# Side-chain substitutions in a minibinder against a Caenorhabditis F-box associated domain protein

## The starting design

The starting design is a 65-residue minibinder that lays a helix and a strand against an F-box associated domain-containing protein from Caenorhabditis.

Target sequence: MVQNGPRLDLKCVYKFTFHKSNARASDWFYITDNVFDNFRYNGKLGPADHLVINPSNHWVTIGNLMNFDFINISVSGSRISFSDLTSFLRQWRVGGSHRLAYLSLEFELDTIFENFDEDLEIVETTEVRKYRVEAEGDDSDYEIQGGYSIQRMDGVKATINCDLRLFLMVVWHA

Starting binder sequence: LSSSKSQANIESFKSFLEQAFDSIKSRMKAKGATDEELEEFEKQAEKVLEKVENGEDVEFVAYLN

Folding the sequences together gives this model.
């Protein structure tokens, strides 16, 4: 079969990886290239260590996020709204997503962030804190600089940075 | 906190893969895949699910036009 020279490489690539790191005994879920709009998944994922979804397109909802039982979650191409994030934070404050340490949501489109609801008791902060992220090679040190501080009912704190395309949450486990 | 979670992890990943494989098969049918092509895909999918059950590292890649 001869393929026409000017390629419209519009192939949908589905890549699913379940990887156990021998060096760290950590589990990685990679879900990439989910390009079709009608895919839906309503179950749980985890418990595991790392979840990377790139891109999510439409299928990752806030309900999914609340059911993901991972320590580190990175999602790109998200269409999760600020209102959805408020619901997630409310659930987190009362003990939801209890293992979560790092959440990165990169949005498909610019997201307008509004004031957080007062019942979340979120405060602005200028604090700079360092956190470590496991990588497949060497671990890396990062900084989260300012933004917002939120506290779970059991006293655990998290720092939130958000801008037009990124919602970042780092949880400070003792 | 991490003990026994490997089995629950395996089960959730299998559940996800089964739904993803069903979605891929539906798309293959919509694009005119033959029964033989679908059967071959199902055979490969079963091998991947078996590896997941055994705790093996898995990478599955499918290309659809």
């Amino acid at each position: 079969m001869v393929q026409n020279g000017p390629r419209l490489d519009l192939k949908c690539v589905y890549k699913f990886t379940f990887h156990k790191s021998n060096a760290r005994a950590s589990d990685w879920f990679y879900i990439t290239d989910n390009v079709f709009d009608n895919f839906r998944y309503n179950g749980k994922l985890g418990p595991a260590d790392h979840l990377v979804i790139n891109p999510s397109n439409h299928w990752v909802t806030i309900g999914n996020l609340m059911n993901f039982d991972f320590i580190n979650i990175s999602v790109s191409g998200s269409r999760i709204s600020f209102s959805d994030l408020t619901s997630f934070l409310r659930q987190w404050r009362v003990g939801g997503s209890h293992r979560l340490a790092y959440l990165s949501l990169e949005f498909e489109l610019d997201t307008i962030f509004e004031n957080f609801d007062e019942d979340l008791e979120i405060v602005e902060t200028t604090e700079v804190r360092k956190y470590r992220v496991e990588a497949e090679g060497d671990d890396s040190d990062y900084e989260i600089q300012g933004g917002y501080s939120i506290q779970r009912m059991d006293g655990v704190k998290a720092t939130i940075n958000c801008d037009l395309r990124l919602f970042l949450m780092v949880v400070w486990h003792a | 906190l991490s003990s026994s979670k490997s089995q629950a992890n395996i089960e959730s990943f299998k559940s996800f893969l089964e739904q993803a494989f069903d979605s891929i098969k539906s798309r293959m049918k919509a694009k005119g895949a033959t029964d033989e092509e679908l059967e071959e895909f199902e055979k490969q999918a079963e091998k991947v699910l078996e590896k997941v059950e055994n705790g093996e590292d898995v990478e599955f890649v499918a290309y659809l036009n």

The binder's first helix covers a largely aromatic surface that includes target F16, F18, F29, F39 and Y41. Its strand, from V58 to L64, pairs through backbone hydrogen bonds with the target strand running from C12 to F18.

All structures here are computed, and every effect on binding is inferred from a model's assessment of the interface, not measured. Each mutant is made from, and compared with, the best design so far, called the reference.

## F16→H and E56→K

The interaction made by the F16→H, E56→K mutant is predicted to be far weaker than that of the reference. Binder F16, on the helix, nestles among target F16, I31, F39, Y41, L45 and W59, whereas loop residue E56 only grazes target F18. The mutant cannot be placed reliably. A polar histidine in this hydrophobic pocket is the likelier cause, although the substitutions are not separated.

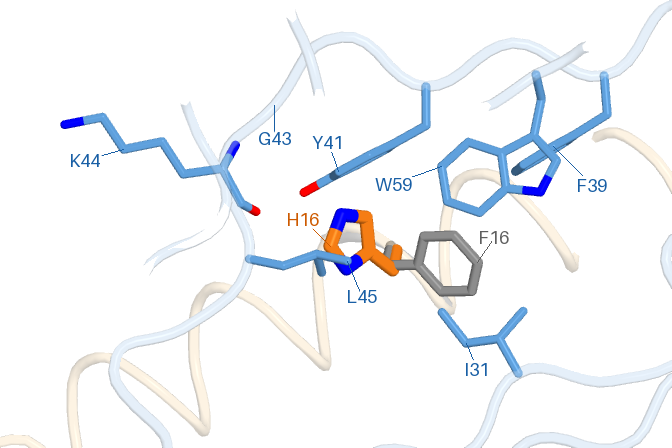
F16→H, overlaid on the reference pose near target I31, F39, Y41 and W59, with the old side chain gray, the new one orange and target residues blue. Dashes in these pictures mark polar contacts in a single prediction; the description keeps to bonds found in a majority of the models.

## N9→M and L64→F

With N9→M and L64→F, predicted binding improves, and this mutant becomes the reference. Methionine gives up the helix asparagine's hydrogen bond to target D27 but lies against target F18, D27, F29, P47 and A48, a mostly nonpolar patch. On the strand, phenylalanine retains the contact with target Y14, reaches target F36 and adds a backbone hydrogen bond to target K11. Either substitution could help by burying more hydrophobic surface.

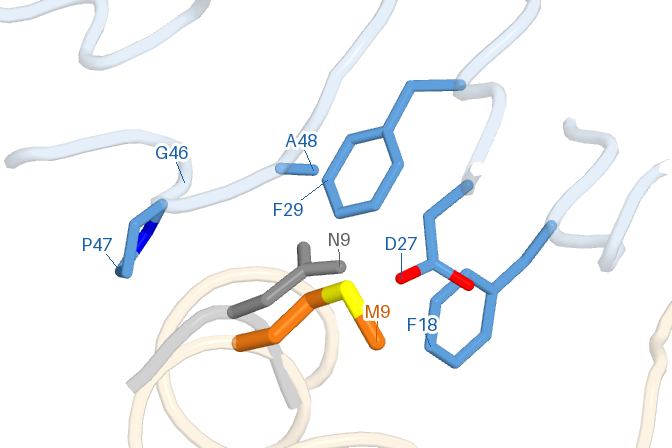
N9→M beside target F18, D27, F29, P47 and A48.

## Y63→I

Y63→I likely makes the binder neither tighter nor looser, so the reference stands. The strand tyrosine rests on target Q3, L10 and V13, while isoleucine merely brushes target L8, D9 and L10. The ring's contacts therefore seem dispensable.

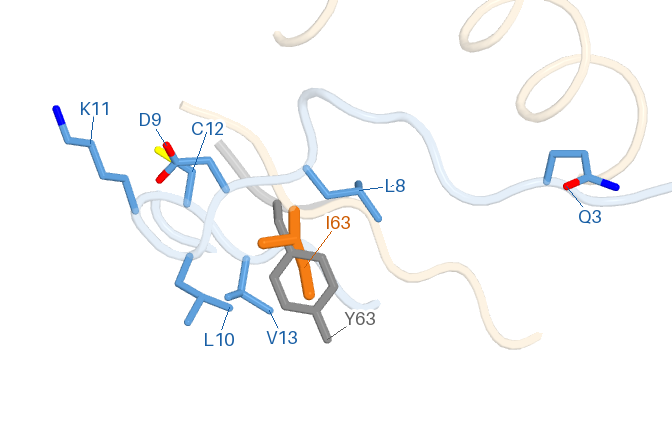
Y63→I near target Q3, L8, D9, L10 and V13.

## F16→A

In the F16→A mutant, modelled recognition of the target is far poorer, and no dependable pose emerges. Alanine presumably leaves the pocket between target I31, F39, L45 and W59 empty. This single substitution identifies binder F16 as an anchor of the predicted complex.

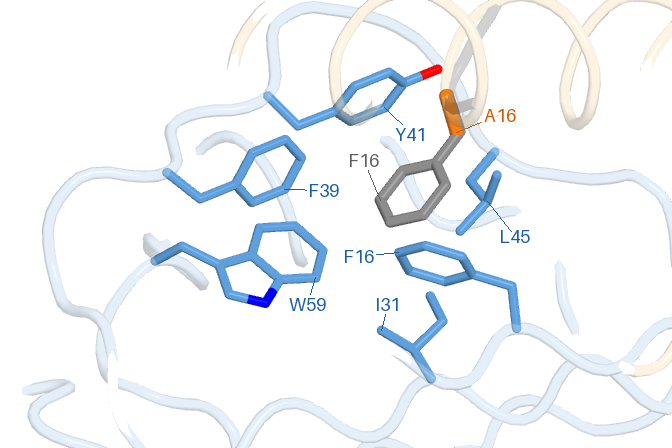
F16→A, overlaid on the reference pose among target F16, I31, F39, Y41, L45 and W59.

## K5→R

For K5→R, the computed verdict is better, and the arginine is carried forward. Both side chains at this loop position lean on target F18, but arginine also forms a salt bridge with target D27. Its longer reach and broad guanidinium group plausibly allow this pairing, which appears to outweigh the like charge of nearby target K20.

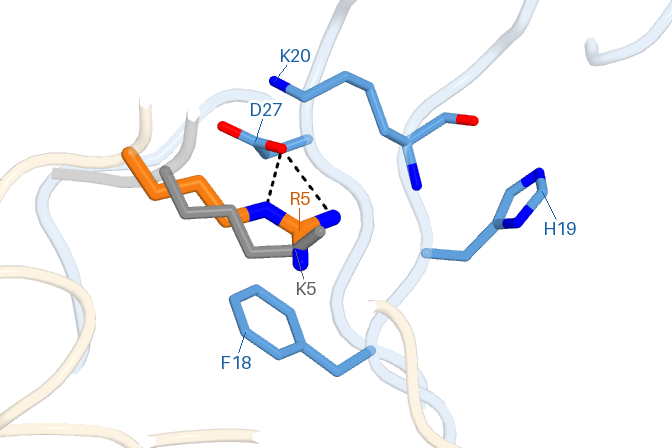
K5→R with target F18, H19, K20 and D27.

## A20→V, M28→Y and Y63→E

In the calculations, combining A20→V, M28→Y and Y63→E appears to compromise binding. On the helix, valine keeps alanine's contact with target F39 but loses target F16, and residue 28 moves from target V2 to L8. Glutamate abandons the strand tyrosine's packing on target Q3, R7 and L10. The whole binder shifts, breaking the contacts of its D57 with target H19 and K20, so no single cause can be assigned.

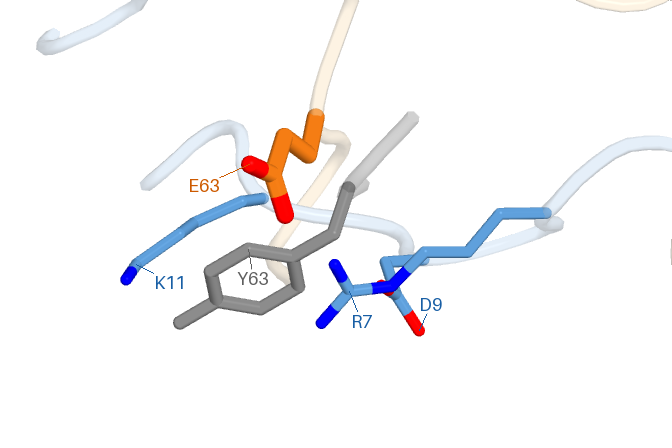
Y63→E near target R7, D9 and K11, with the old binder overlaid on the new pose.

## D57→S

The interaction made by the D57→S mutant loses predicted strength against the reference. Serine, in the loop preceding the strand, preserves the hydrogen bond to the backbone of target K20 but no longer rests on target H19. The shorter side chain may cover too little of that histidine.

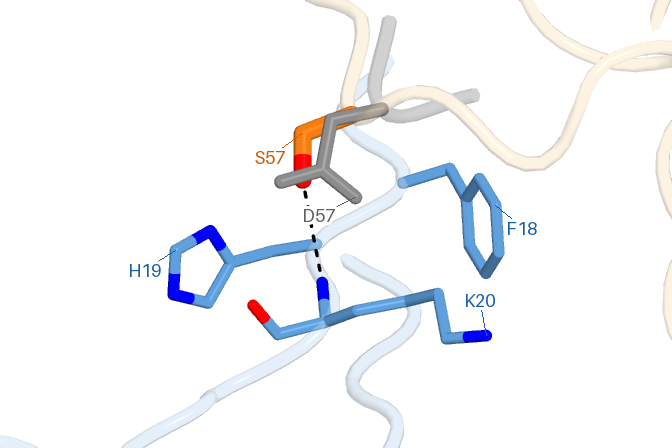
D57→S beside target F18, H19 and K20.

## R27→M and F60→M

With R27→M and F60→M, computed binding holds steady, and neither substitution is retained. Methionine 27, on the helix, meets target F36 as arginine does. Methionine 60 maintains both the strand's backbone hydrogen bond and its packing with target F16, suggesting that a flexible hydrophobic chain can replace the ring.

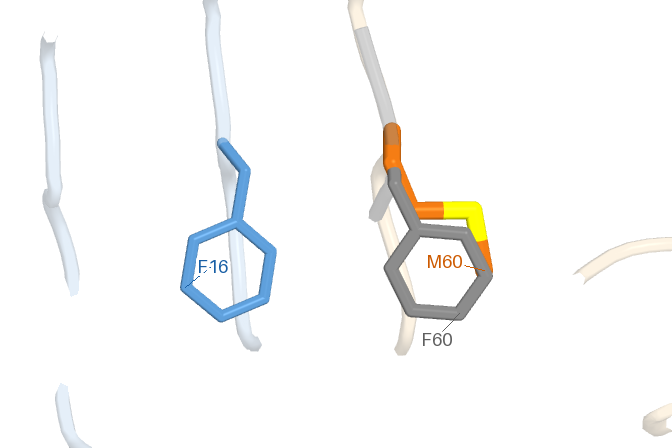
F60→M against target F16.

## A20→E and S23→G

A20→E with S23→G likely makes a much looser binder. Glutamate hydrogen-bonds to target Y14, but it brings a charge to the aromatic surface at target F39, close to the like charge of target D33. Glycine removes serine's light touch on target F39 and may also destabilize the helix. Both could contribute to the loss.

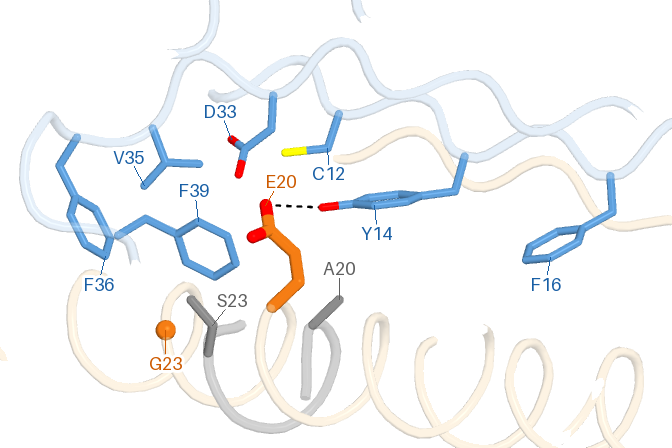
A20→E and S23→G near target Y14, D33, F36 and F39.

## R5→L and Y63→A

In the mutant carrying R5→L and Y63→A, predicted recognition is poorer. Leucine moves from target F18 to P47 and cannot form the salt bridge with target D27. Alanine keeps only target L10 among the tyrosine's partners. Since position 63 tolerates isoleucine, the missing arginine is the stronger suspect.

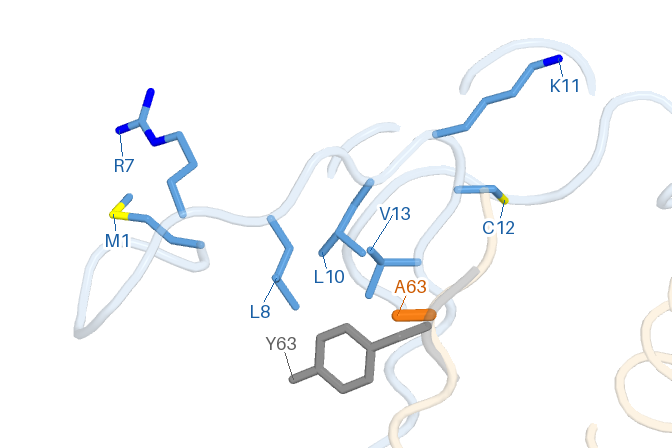
Y63→A near target R7, L10 and V13.

## D57→N and F64→I

For D57→N with F64→I, the computed verdict is no difference, leaving the reference unchanged. Unlike serine, asparagine preserves the contact with target H19 as well as the bond to target K20, which suggests that shape matters more than charge here. Isoleucine still reaches target F36, though it loses target V2 and the backbone bond to target K11.

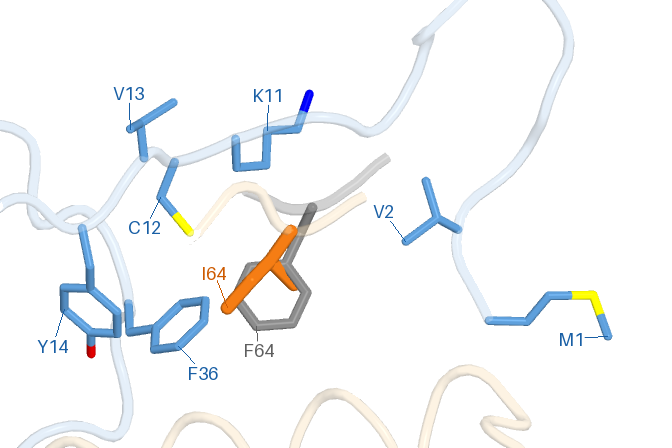
F64→I near target V2, K11, Y14 and F36.

## S3→D, F16→I and A20→M

In the model, S3→D, F16→I and A20→M together appear to weaken binding. Isoleucine retains target Y41, L45 and W59 but no longer reaches target F16, F29, I31 or F39, so the pocket is probably underfilled. Methionine touches target F39 but not target F16, and the loop aspartate loses serine's marginal contact with target K20.

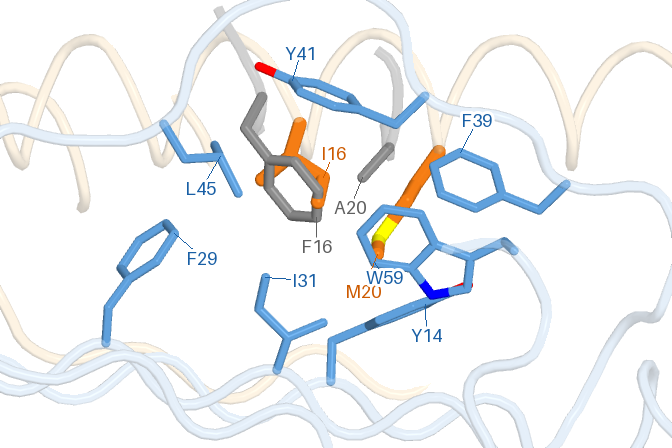
F16→I and A20→M among target F29, I31, F39, Y41, L45 and W59.

## A20→D, V58→F and V61→T

The interaction made by the A20→D, V58→F, V61→T mutant is predicted to lose strength. Aspartate, like glutamate, bonds to target Y14 while approaching target D33. The binder also slides along the target strand: residue 58 pairs with target F16 instead of F18, and residue 61 contacts target V13 instead of K15. Binder M9 and F13 lose target F18, so the displacement may be as costly as the charge.

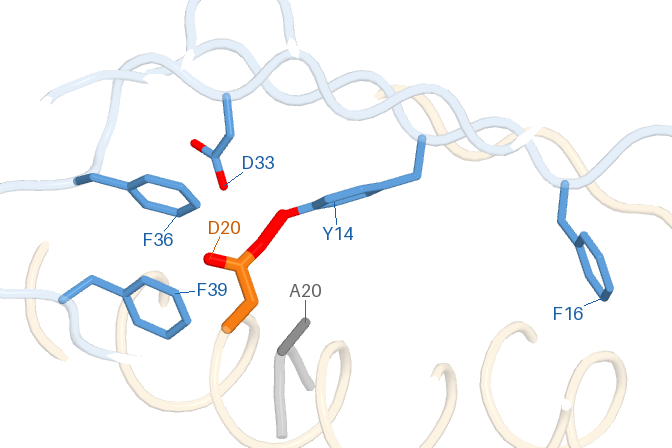
A20→D near target Y14, F16, D33 and F39.

## E59→K

With E59→K, predicted binding holds steady, and the reference is kept. The strand glutamate's salt bridge to target K15 disappears, and lysine only skims target F16 and T17. This ion pair evidently contributes little in the model, perhaps because water competes for it.

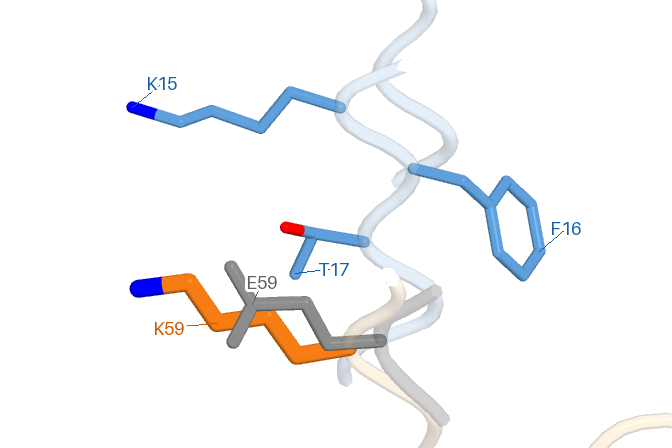
E59→K beside target K15, F16 and T17.

## Q19→E, R27→K and A62→H

Together, Q19→E, R27→K and A62→H likely make a tighter binder, which becomes the reference. On the helix, residue 19 still meets target Y41 and residue 27 still meets target F36, while strand residue 62 keeps its backbone bond with target Y14. These unchanged contacts do not explain the gain.

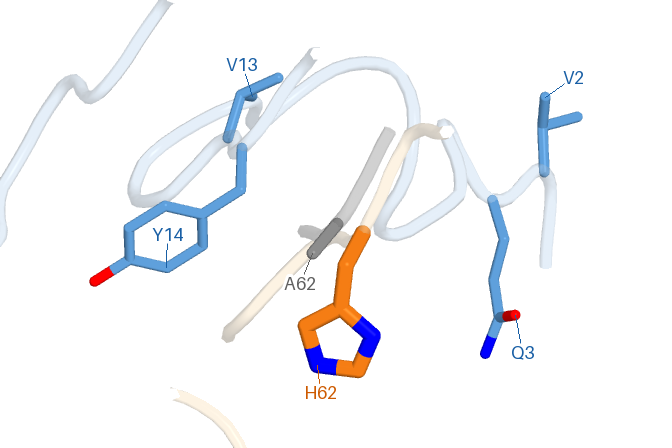
A62→H near target V2, Q3, V13 and Y14.

## R5→K and H62→A

In the mutant with the reversions R5→K and H62→A, modelled recognition is poorer. Lysine stays on target F18 but loses the salt bridge to target D27, and alanine leaves the backbone bond to target Y14 intact. The result agrees with the earlier advantage of arginine, without establishing whether the histidine matters.

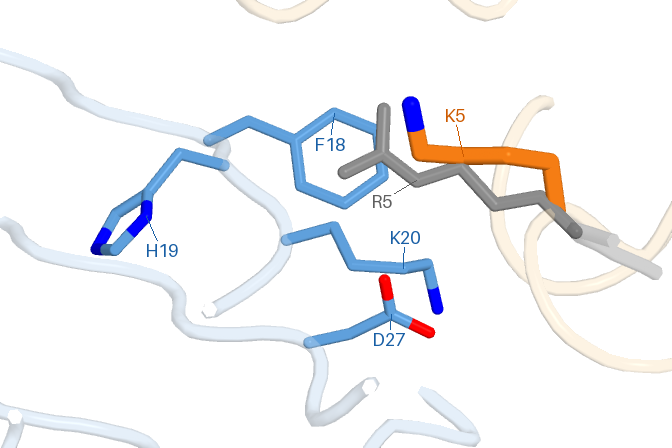
R5→K among target F18, H19, K20 and D27.

## L1→Q and S23→Y

For L1→Q with S23→Y, the computed verdict is no difference, and the reference stands. Glutamine drops the terminal leucine's faint contact with target A25. Tyrosine extends serine's footprint on target F36 and F39 to target Y14, D37 and N38, and hydrogen-bonds to the D37 backbone. Binder K27, however, loses target F36, which may offset the added contact.

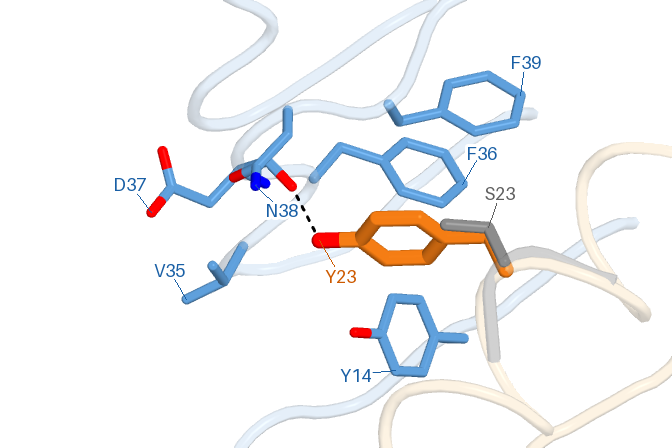
S23→Y with target Y14, F36, D37, N38 and F39.

## R5→K and K27→N

According to the calculations, R5→K with K27→N appears to compromise binding. Asparagine still touches target F36, but lysine at position 5 again lacks the bridge to target D27. Binder F64 also loses its backbone bond with target C12. The recurring loss points to arginine 5, though the asparagine may share responsibility.

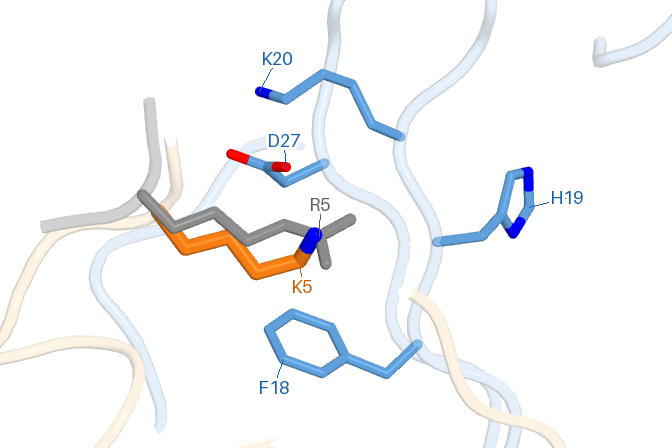
R5→K shown with target F18, K20 and D27.

## What the target asks of a binder

The best design carries K5→R, N9→M, Q19→E, R27→K, A62→H and L64→F. Its interface is modelled with confidence, and its predicted binding is far better than that of the starting design.

Final binder sequence: LSSSRSQAMIESFKSFLEEAFDSIKSKMKAKGATDEELEEFEKQAEKVLEKVENGEDVEFVHYFN

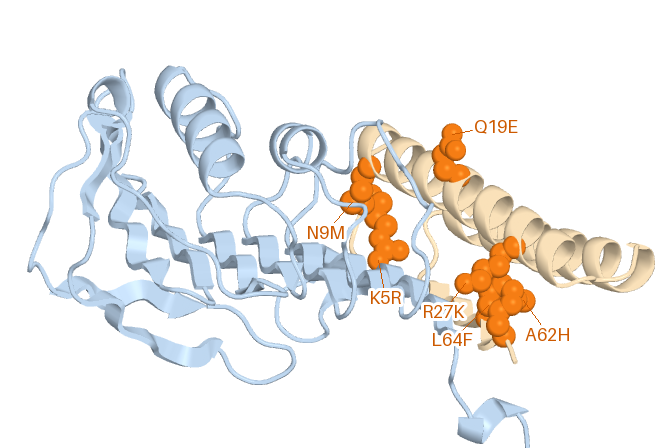
The final complex, with the target pale blue, the binder pale orange and the side chains that differ from the start as orange spheres.

The predictions favor a hydrophobic helix face beside a strand paired in register with target C12 to F18. Binder position 16 is best served by phenylalanine, filling the pocket around target I31, F39 and W59. Position 5 favors arginine, spanning target F18 and D27, and position 57 favors aspartate or asparagine against target H19. Methionine 9 and a sizeable hydrophobic residue at 64 suit their nonpolar surroundings, although their benefit is seen only jointly. Binder positions 59, 60 and 63 allow some variation.

The predictions argue against a smaller or polar residue at binder position 16, lysine or leucine at 5, and serine at 57. Position 20 is safest as alanine: every larger or acidic replacement belongs to a mutant with weaker predicted binding, though none is tested alone.